# Side-chain replacements in a minibinder against a Klebsiella fimbrial protein

The target was a protein from Klebsiella fimbriae, the hairlike fibers on the bacterial surface. Its binding site consisted mostly of β-strands, with hydrophobic side chains lying between them.

Target sequence: MKSELIHVNVPLGEHNKREFSGAGTGTGWQTFNIGLNCDQNARINVRIDATADSDAGVPGIIKLDSDPANASGVGVQLWYRNENSPVQFGQDRYYWTSSTGGNEIIQLQARYYQTTQGITAGKANATATFTLTYK

Starting minibinder sequence: EYSIILDPLKEDENGDLPVRARYFFGDDPDKPLQEFIVLFKKSDDKDEYKAEIVITFKPEDDD

This is the structural model for those sequences.
């Protein structure tokens, strides 16, 4: 049976609250890539959907998945590496036209990001949905 | 670094596009942590296929 949905985990590491030095700081980045081997002249669009962390004060921070055991004061920062810019959730993005075909790579990075002055320890899972369109 | 590599296969009898997905760590896509066939559904618009990748960011994978 073929699946329309891929679900994978990207580990960001175990981190102690002592590693955070204030709101607006974060852990080291974890890089990851989504590559698509394209036909010539293919267009690749991506839309990234997630619940934005409203306390963060900057774009591109995913609110942790709801759980009564959650950490507080942190979210997951998600950035495009190739553009050096934060992800904007819920926006269709024309990503690339592959004029020659071949492997086209969406370059990303993520980390834990302190959103408020105080942090409490707990679960720290966050989820984003990447909708790829291959034209 | 982690990667997902998507390789389109041959269109199926319904015109949808099966895609081989390999999720791996490092630089060896032939030793994936997970491997799937995902079906990119063809839309009513010509030559357009869509699929979803759900990524959970977490402290560590369980063994």
């Amino acid at each position: 049976m073929k699946s329309e949905l891929i679900h994978v985990n990207v580990p960001l590491g175990e981190h102690n609250k002592r590693e955070f030095s204030g709101a607006g700081t974060g852990t080291g980045w974890q890089t990851f890539n989504i590559g698509l081997n394209c036909d010539q002249n293919a267009r690749i669009n991506v839309r990234i959907d997630a619940t934005a962390d409203s306390d963060a004060g900057v774009p591109g921070i995913i609110k942790l998945d709801s759980d009564p055991a959650n950490a507080s004061g942190v979210g997951v920062q998600l950035w495009y590496r190739n553009e050096n810019s934060p992800v904007q959730f819920g926006q269709d993005r024309y990503y690339w036209t592959s004029s020659t075909g071949g492997n086209e790579i969406i370059q990303l990075q993520a980390r834990y990001y302190q959103t408020t002055q105080g942090i409490t320890a707990g679960k720290a899972n966050a989820t984003a949905t990447f909708t790829l369109t291959y034209k | 670094e982690y990667s997902i590599i998507l390789d389109p296969l041959k269109e199926d009898e319904n015109g949808d596009l099966p895609v081989r997905a390999r999720y791996f760590f490092g630089d060896d896509p032939d030793k994936p942590l997970q491997e799937f066939i995902v079906l990119f559904k063809k839309s009513d618009d010509k030559d357009e296929y869509k699929a979803e990748i759900v990524i959970t960011f977490k402290p560590e994978d369980d063994d």

The 63-residue binder paired its fourth strand with two target strands, around Ile6 to Val10 and Ala126 to Tyr134, while its first strand ran along target Thr31 to Asn37. Each mutant was made from the best design so far, called the parent. The structures and binding effects described here, however plausible, were computed rather than measured.

1. Were the binder to take on glutamate 52 to aspartate and valine 54 to arginine, the predicted result would be essentially unchanged binding. On the binder's fourth strand, Asp52 added hydrogen bonds to target Ile6 and Thr131, while Arg54 kept valine's contacts and reached target Thr127. The extra contacts brought no clear benefit, and the parent stayed.

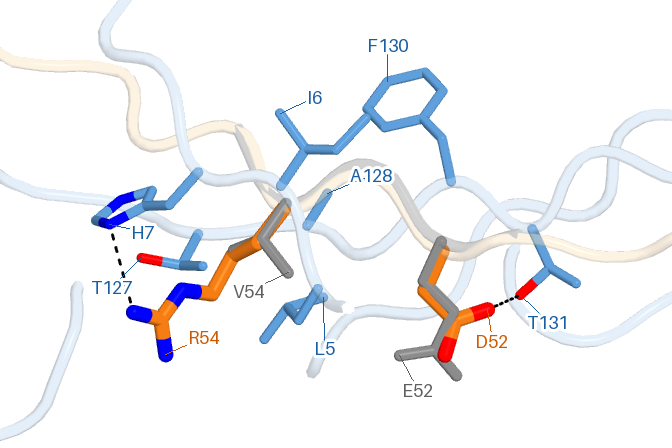
Glutamate 52 to aspartate and valine 54 to arginine near target His7, Thr127 and Thr131, with old side chains gray, new ones orange and target residues blue. Only one of the repeated predictions is pictured each time, with dashes for its possible hydrogen bonds; the text follows the consensus of the predictions, so the two can differ.

2. Modeling suggested that, upon changing glutamine 34 to aspartate, isoleucine 37 to valine and glutamate 60 to aspartate, the binder retained its affinity. The first two replacements removed only glancing contacts from the third strand. Binder Asp60 still lay against the similarly charged target Glu14. None was kept.

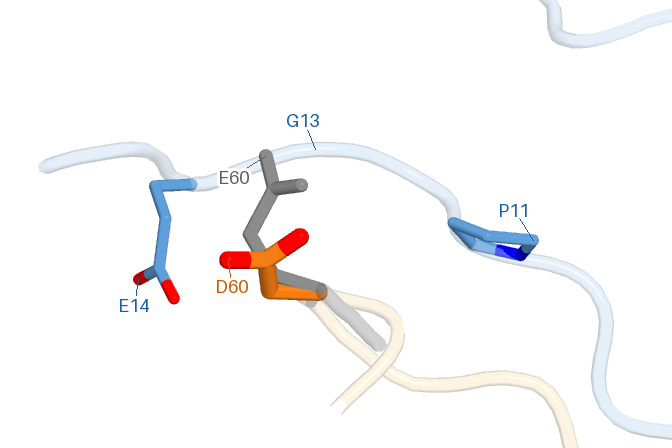
Glutamate 60 to aspartate beside target Pro11, Gly13 and Glu14.

3. Versus the parent, a mutant with leucine 39 to arginine, isoleucine 55 to methionine and phenylalanine 57 to leucine was predicted to bind worse. Binder position 39 was peripheral, but the other two faced hydrophobic target residues from the fourth strand. Met55 added target Val8 and Ile34, whereas the smaller Leu57 lost target Ile62 and Ala110. An underfilled pocket or methionine's flexibility may have been responsible.

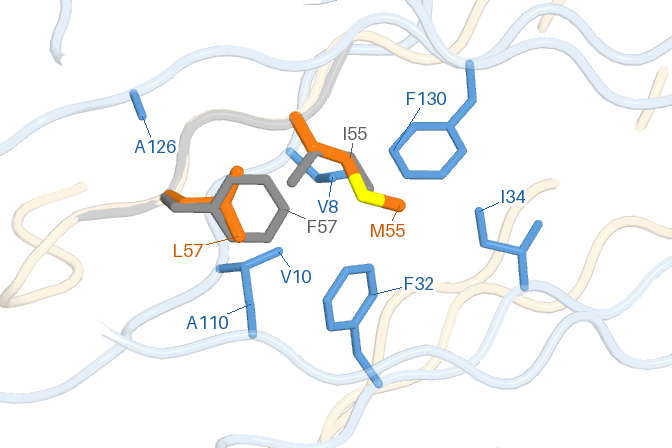
Isoleucine 55 to methionine and phenylalanine 57 to leucine among target Val10, Phe32, Ala110 and Phe130.

4. One would expect the mutant with isoleucine 5 to phenylalanine and aspartate 12 to threonine to bind about as tightly as the parent. The new first-strand ring rested on target Gly35 and Asn103, where isoleucine had made little contact, and binder loop position 12 remained unengaged. The parent was retained.

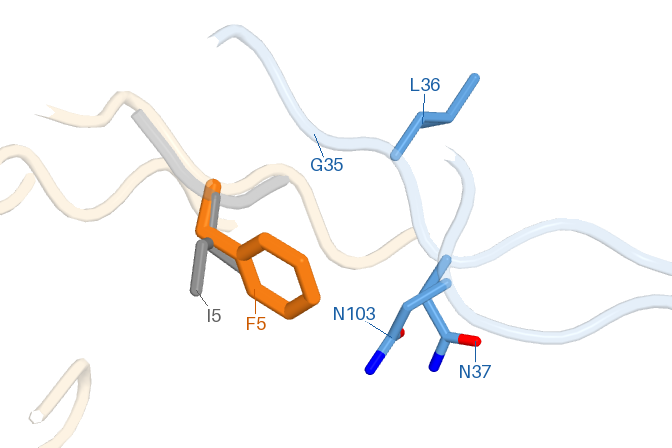
Isoleucine 5 to phenylalanine near target Gly35, Asn37 and Asn103.

5. Had the binder taken on glutamate 52 to aspartate, isoleucine 55 to arginine and lysine 58 to aspartate, the modeled result would have been a loss of binding. Binder Asp52 had been tolerated earlier. Arg55 lost target Val10 and put a charge against target Phe32 and Phe130, probably a costly burial. Binder Asp58 hydrogen-bonded to target Asn9 but lost the backbone bond to target Val10, so it may have contributed.

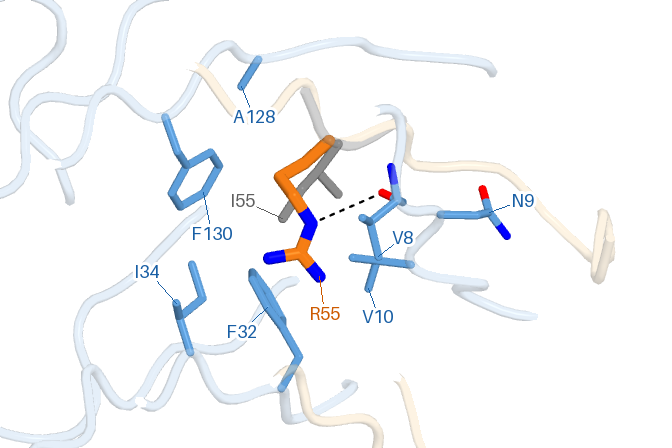
Isoleucine 55 to arginine among target Val8, Phe32 and Phe130.

6. Modeling suggested that, with threonine 56 to valine and aspartate 61 to asparagine, the binder held its affinity. Lacking a hydroxyl, binder Val56 gave up hydrogen bonds to target His7 and Thr127 but preserved the backbone pairing, and binder Asn61 settled against target Pro11. The hydroxyl therefore seemed dispensable, though neither replacement was adopted.

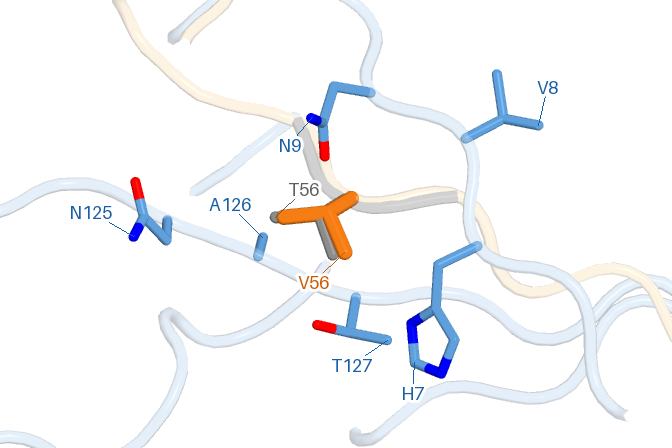
Threonine 56 to valine near target His7, Asn9 and Thr127.

7. Against the parent, aspartate 12 to histidine with lysine 58 to methionine was predicted to bind about equally well. Binder position 12 again made no lasting contact. Met58 lost target Asn125 but still lay along target Asn9 with its backbone bonds intact, suggesting that lysine's charge mattered little. The parent stayed.

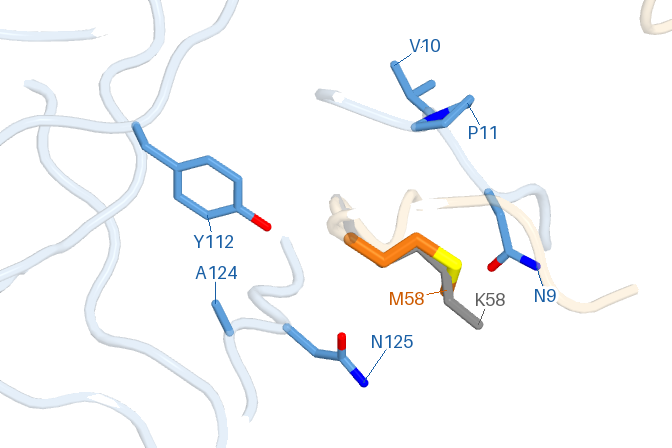
Lysine 58 to methionine near target Asn9 and Asn125.

8. One would expect the mutant with glutamate 1 to glycine and isoleucine 53 to leucine to bind more tightly than the parent. Binder Gly1 shed hydrogen bonds to target Thr31 and Asn33, while fourth-strand Leu53 touched target Ile6 and Leu132 just as isoleucine had. Elsewhere, binder Phe40 gained target Leu132, and binder Phe57 traded target Phe32 for Leu78. Leucine's different branching may have eased hydrophobic packing, but neither replacement was tested alone. Both entered the new parent.

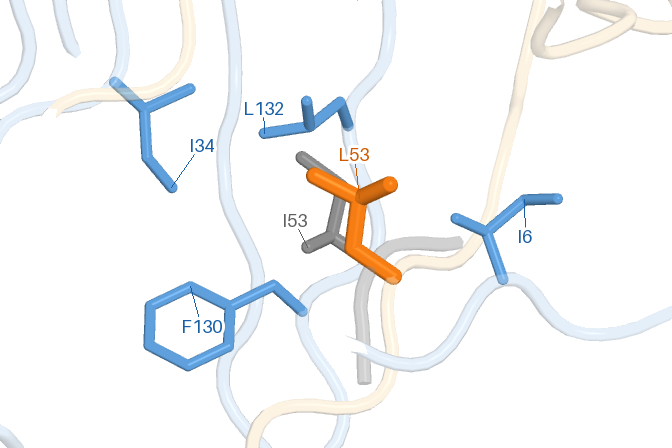
Isoleucine 53 to leucine among target Ile6, Ile34, Phe130 and Leu132.

9. Were the binder to carry tyrosine 23 to asparagine, threonine 56 to histidine and proline 59 to glutamine, the expected result would be weaker binding. On the binder's second strand, Asn23 only grazed target Val8 and lost tyrosine's hydrogen bond to the target Asn9 backbone. Binder His56 kept threonine's bonds, and Gln59 added hydrogen bonds but no longer packed against target Glu14 and Tyr112. Lost packing or loop rigidity may have outweighed the polar gains.

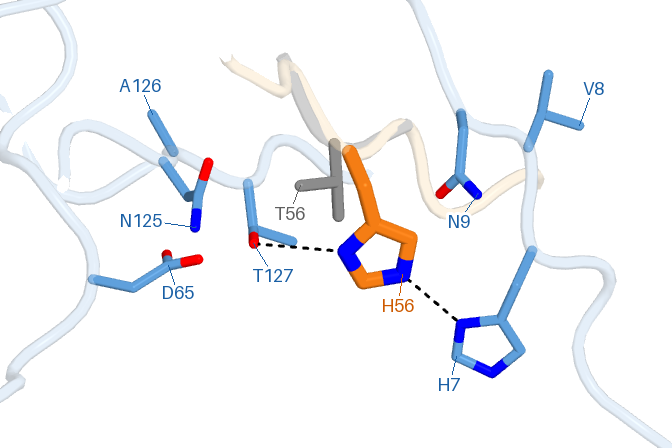
Threonine 56 to histidine near target His7, Asn9 and Thr127.

10. Modeling indicated that, after valine 54 to glycine and proline 59 to arginine, the binder's affinity stayed about level. Binder Gly54 lost side-chain contact with target Leu5 and His7 but kept its backbone bonds. In the loop, Arg59 preserved proline's packing and formed a salt bridge with target Glu14. The effects may have canceled or both been small, and neither replacement was kept.

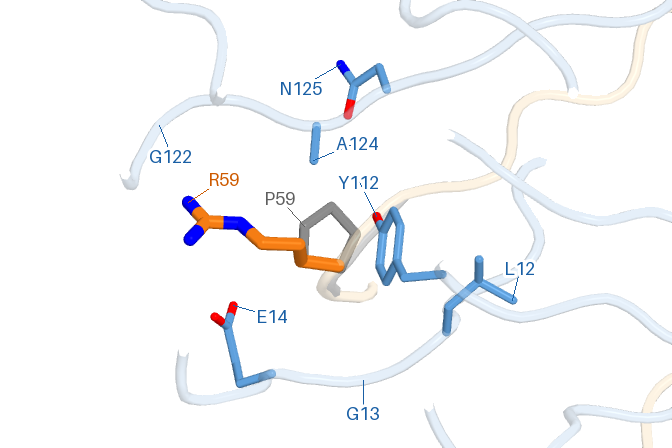
Proline 59 to arginine near target Glu14, Tyr112 and Ala124.

11. Versus the parent, the combination of tyrosine 2 to isoleucine, phenylalanine 40 to leucine and phenylalanine 57 to glutamate was predicted to bind far worse. The mutant could not be reliably placed on the target, so its contacts were unknown. All three lost rings had touched the target, with binder Phe57 enclosed by target Val10, Leu12, Ile62, Val76, Leu78 and Ala110. A carboxylate would suit that oily pocket poorly, making it the likeliest cause.

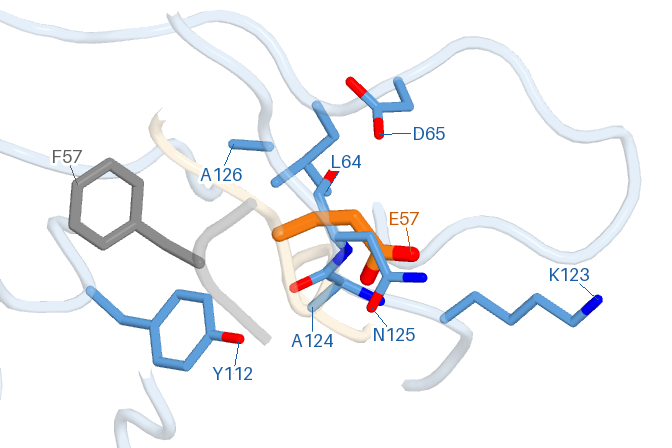
Phenylalanine 57 to glutamate, laid onto the parent's pose, near target Leu64, Tyr112 and Ala126.

12. One would expect serine 3 to threonine, isoleucine 5 to leucine and glutamate 60 to lysine together to give tighter binding than the parent. On the binder's first strand, Thr3 packed against and hydrogen-bonded to target Asn33, and Leu5 rested on target Gly35, firming up marginal contacts. Binder Lys60 stayed against target Glu14, removing a like-charge pairing without forming a salt bridge. Any of these could have helped, and all were carried forward.

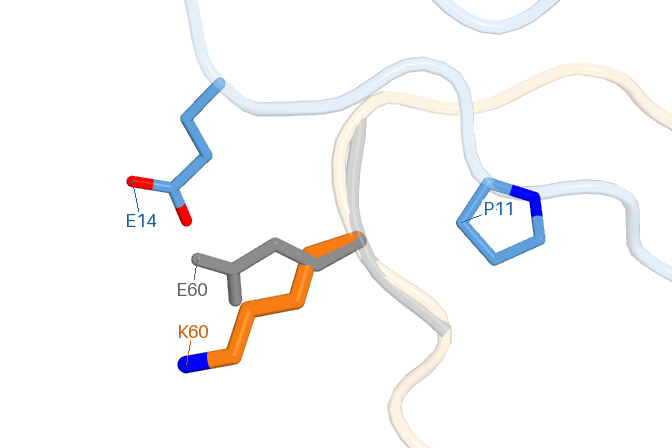
Glutamate 60 to lysine beside target Pro11 and Glu14.

13. Had the binder acquired tyrosine 23 to methionine, alanine 51 to leucine and lysine 58 to serine, the predicted result would have been reduced binding. Binder Met23 still touched target Val8 but lost the bond to target Asn9, and Leu51 added nothing to alanine's backbone pairing. Binder Ser58 exchanged packing against Asn9 for a hydrogen bond. Nearby hydrophobic contacts also slipped, including binder Leu53 with target Leu132, leaving no single clear cause.

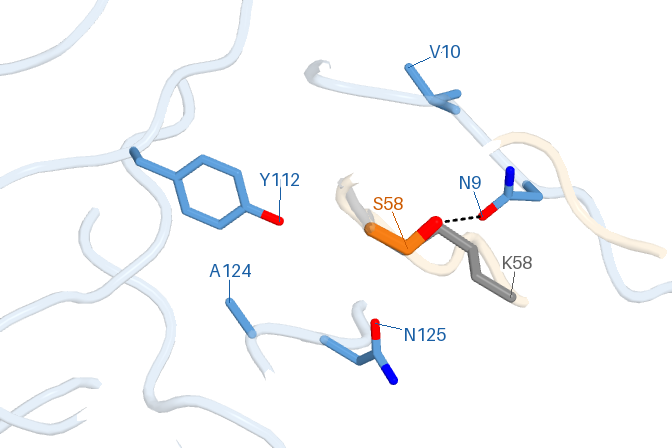
Lysine 58 to serine near target Asn9, Val10 and Asn125.

14. Modeling suggested that, upon changing glutamine 34 to tyrosine and lysine 60 to threonine, the binder retained its affinity. Binder Tyr34 only brushed target Asn9, and Thr60 lay against target Glu14 as lysine had. A positive charge there thus appeared unnecessary. The parent was kept.

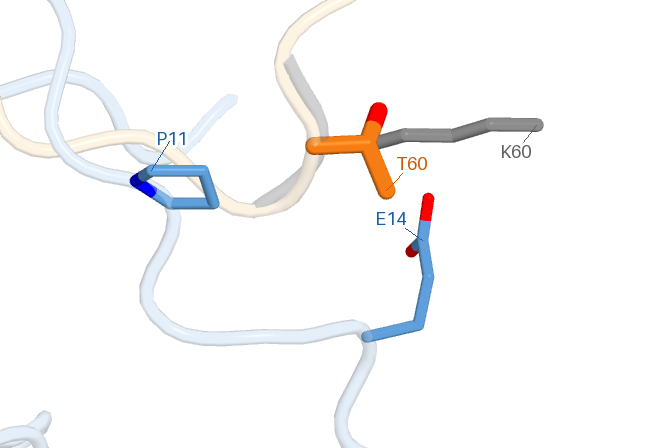
Lysine 60 to threonine beside target Pro11 and Glu14.

15. Relative to the parent, tyrosine 23 to methionine with tyrosine 49 to tryptophan was computed to bind about equally well. Binder Met23 again lost the bond to target Asn9, while fourth-strand Trp49 added packing against target Tyr134. Unless tryptophan masked a cost, this pointed to binder position 51 or 58 as the trouble in mutant 13. The parent stayed.

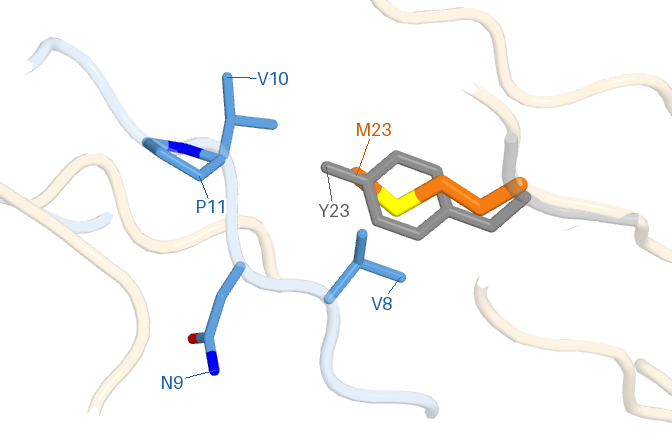
Tyrosine 23 to methionine near target Val8 and Asn9.

16. One would expect the mutant with glycine 1 to leucine, proline 59 to histidine and lysine 60 to asparagine to bind far more weakly than the parent. Binder His59 no longer packed against target Glu14 or Ala124, and Asn60 lost steady contact altogether. Binder Leu1 gained target Thr31 to Asn33, but neighboring Thr3 lost its hydrogen bond. A loosened loop offered a plausible explanation, though the contacts did not fully account for so large a drop.

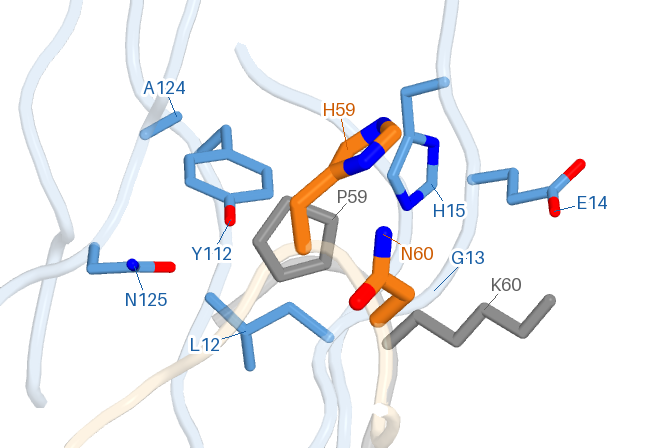
Proline 59 to histidine and lysine 60 to asparagine near target Glu14, Tyr112 and Ala124.

17. Were the binder to take on glycine 1 to aspartate and isoleucine 55 to glutamate, the modeled result would be a loss of binding. Binder Asp1 restored the starting design's hydrogen bonds to target Thr31 and Asn33. Glu55 lost target Val10 and sat against target Phe32 and Phe130, while binder Thr56 lost its side-chain bonds. As with arginine, burying a charge at position 55 was the probable cost.

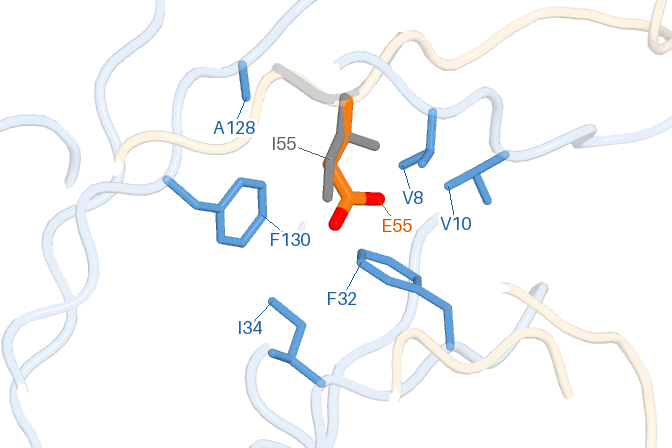
Isoleucine 55 to glutamate among target Val8, Val10, Phe32 and Phe130.

18. Modeling suggested that, with phenylalanine 36 to tyrosine and isoleucine 55 to phenylalanine, the binder lost a great deal of affinity. The pose shifted: binder Phe55 entered the pocket formerly holding Phe57 and paired with target Ala126 instead of Ala128. On the binder's third strand, Tyr36 touched target Leu5 in place of Ile6 and Val8. The new ring at 55 was perhaps too bulky for isoleucine's space, pulling the fourth strand out of register.

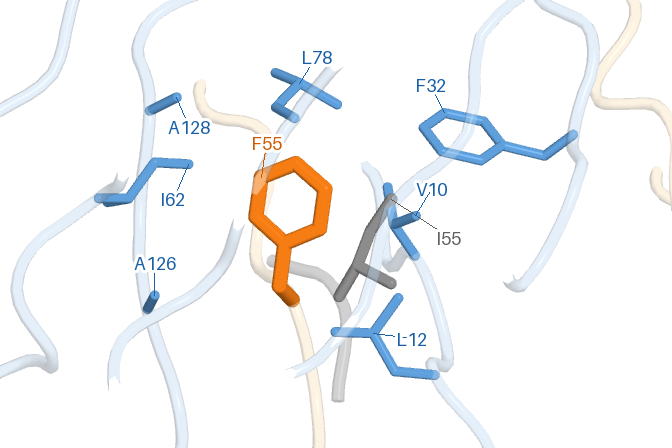
Isoleucine 55 to phenylalanine, with the parent laid onto the mutant's pose, near target Val10, Ile62, Leu78 and Ala126.

19. Versus the parent, leucine 6 to threonine with phenylalanine 57 to tryptophan was predicted to bind worse. Binder Thr6 gained a hydrogen bond to the target Gly35 backbone, but both it and binder Pro8 lost target Leu36. Trp57 remained in the pocket, reaching target Ala128 and Phe130 while losing Phe32. Crowding there or poorer first-strand packing could have explained the result.

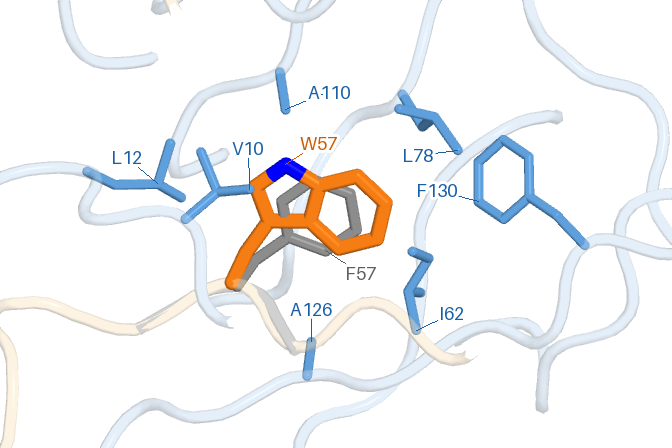
Phenylalanine 57 to tryptophan among target Leu12, Ile62, Leu78 and Phe130.

The best design by predicted binding was mutant 12. It carried glutamate 1 to glycine, serine 3 to threonine, isoleucine 5 to leucine, isoleucine 53 to leucine and glutamate 60 to lysine, and its interface was modeled with confidence.

Final sequence: GYTILLDPLKEDENGDLPVRARYFFGDDPDKPLQEFIVLFKKSDDKDEYKAELVITFKPKDDD

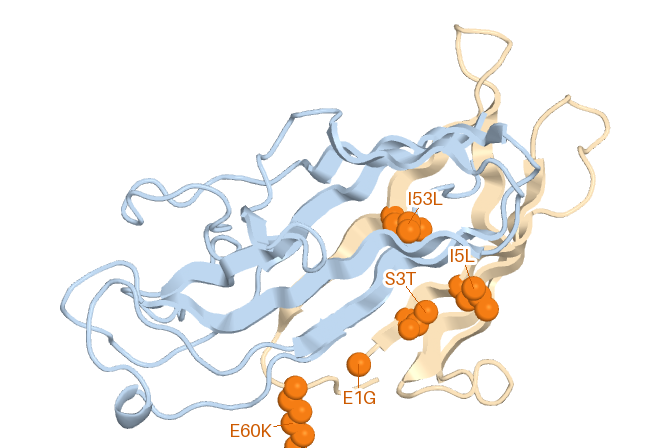
The final complex, with the target pale blue, the binder pale orange and side chains that differ from the start as orange spheres.

The predictions favored a binder whose fourth strand paired with the target on both edges and filled the hydrophobic space between. Leucine at binder position 53, isoleucine at 55 and phenylalanine at 57 were the preferred set, supported by binder Phe36 and Phe40. Every mutant altering 55 or 57 fared worse, although each carried other replacements too. Along the first strand, the favored design combined backbone pairing with threonine at 3 against target Asn33, leucine at 5 against target Gly35 and leucine at 6 against target Leu36.

Where the fourth strand ended, the predictions favored a long side chain at binder position 58, such as lysine or methionine, proline or arginine at 59, and lysine or threonine at 60 in contact with target Glu14. Binder positions 12, 34, 52, 54 and 56 tolerated change, and extra hydrogen bonds were no reliable guide to improvement. The choices to avoid appeared to be charge at 55 or 57, an aromatic ring at 55, a side chain smaller or larger than phenylalanine at 57, and loop replacements that gave up packing against target Glu14.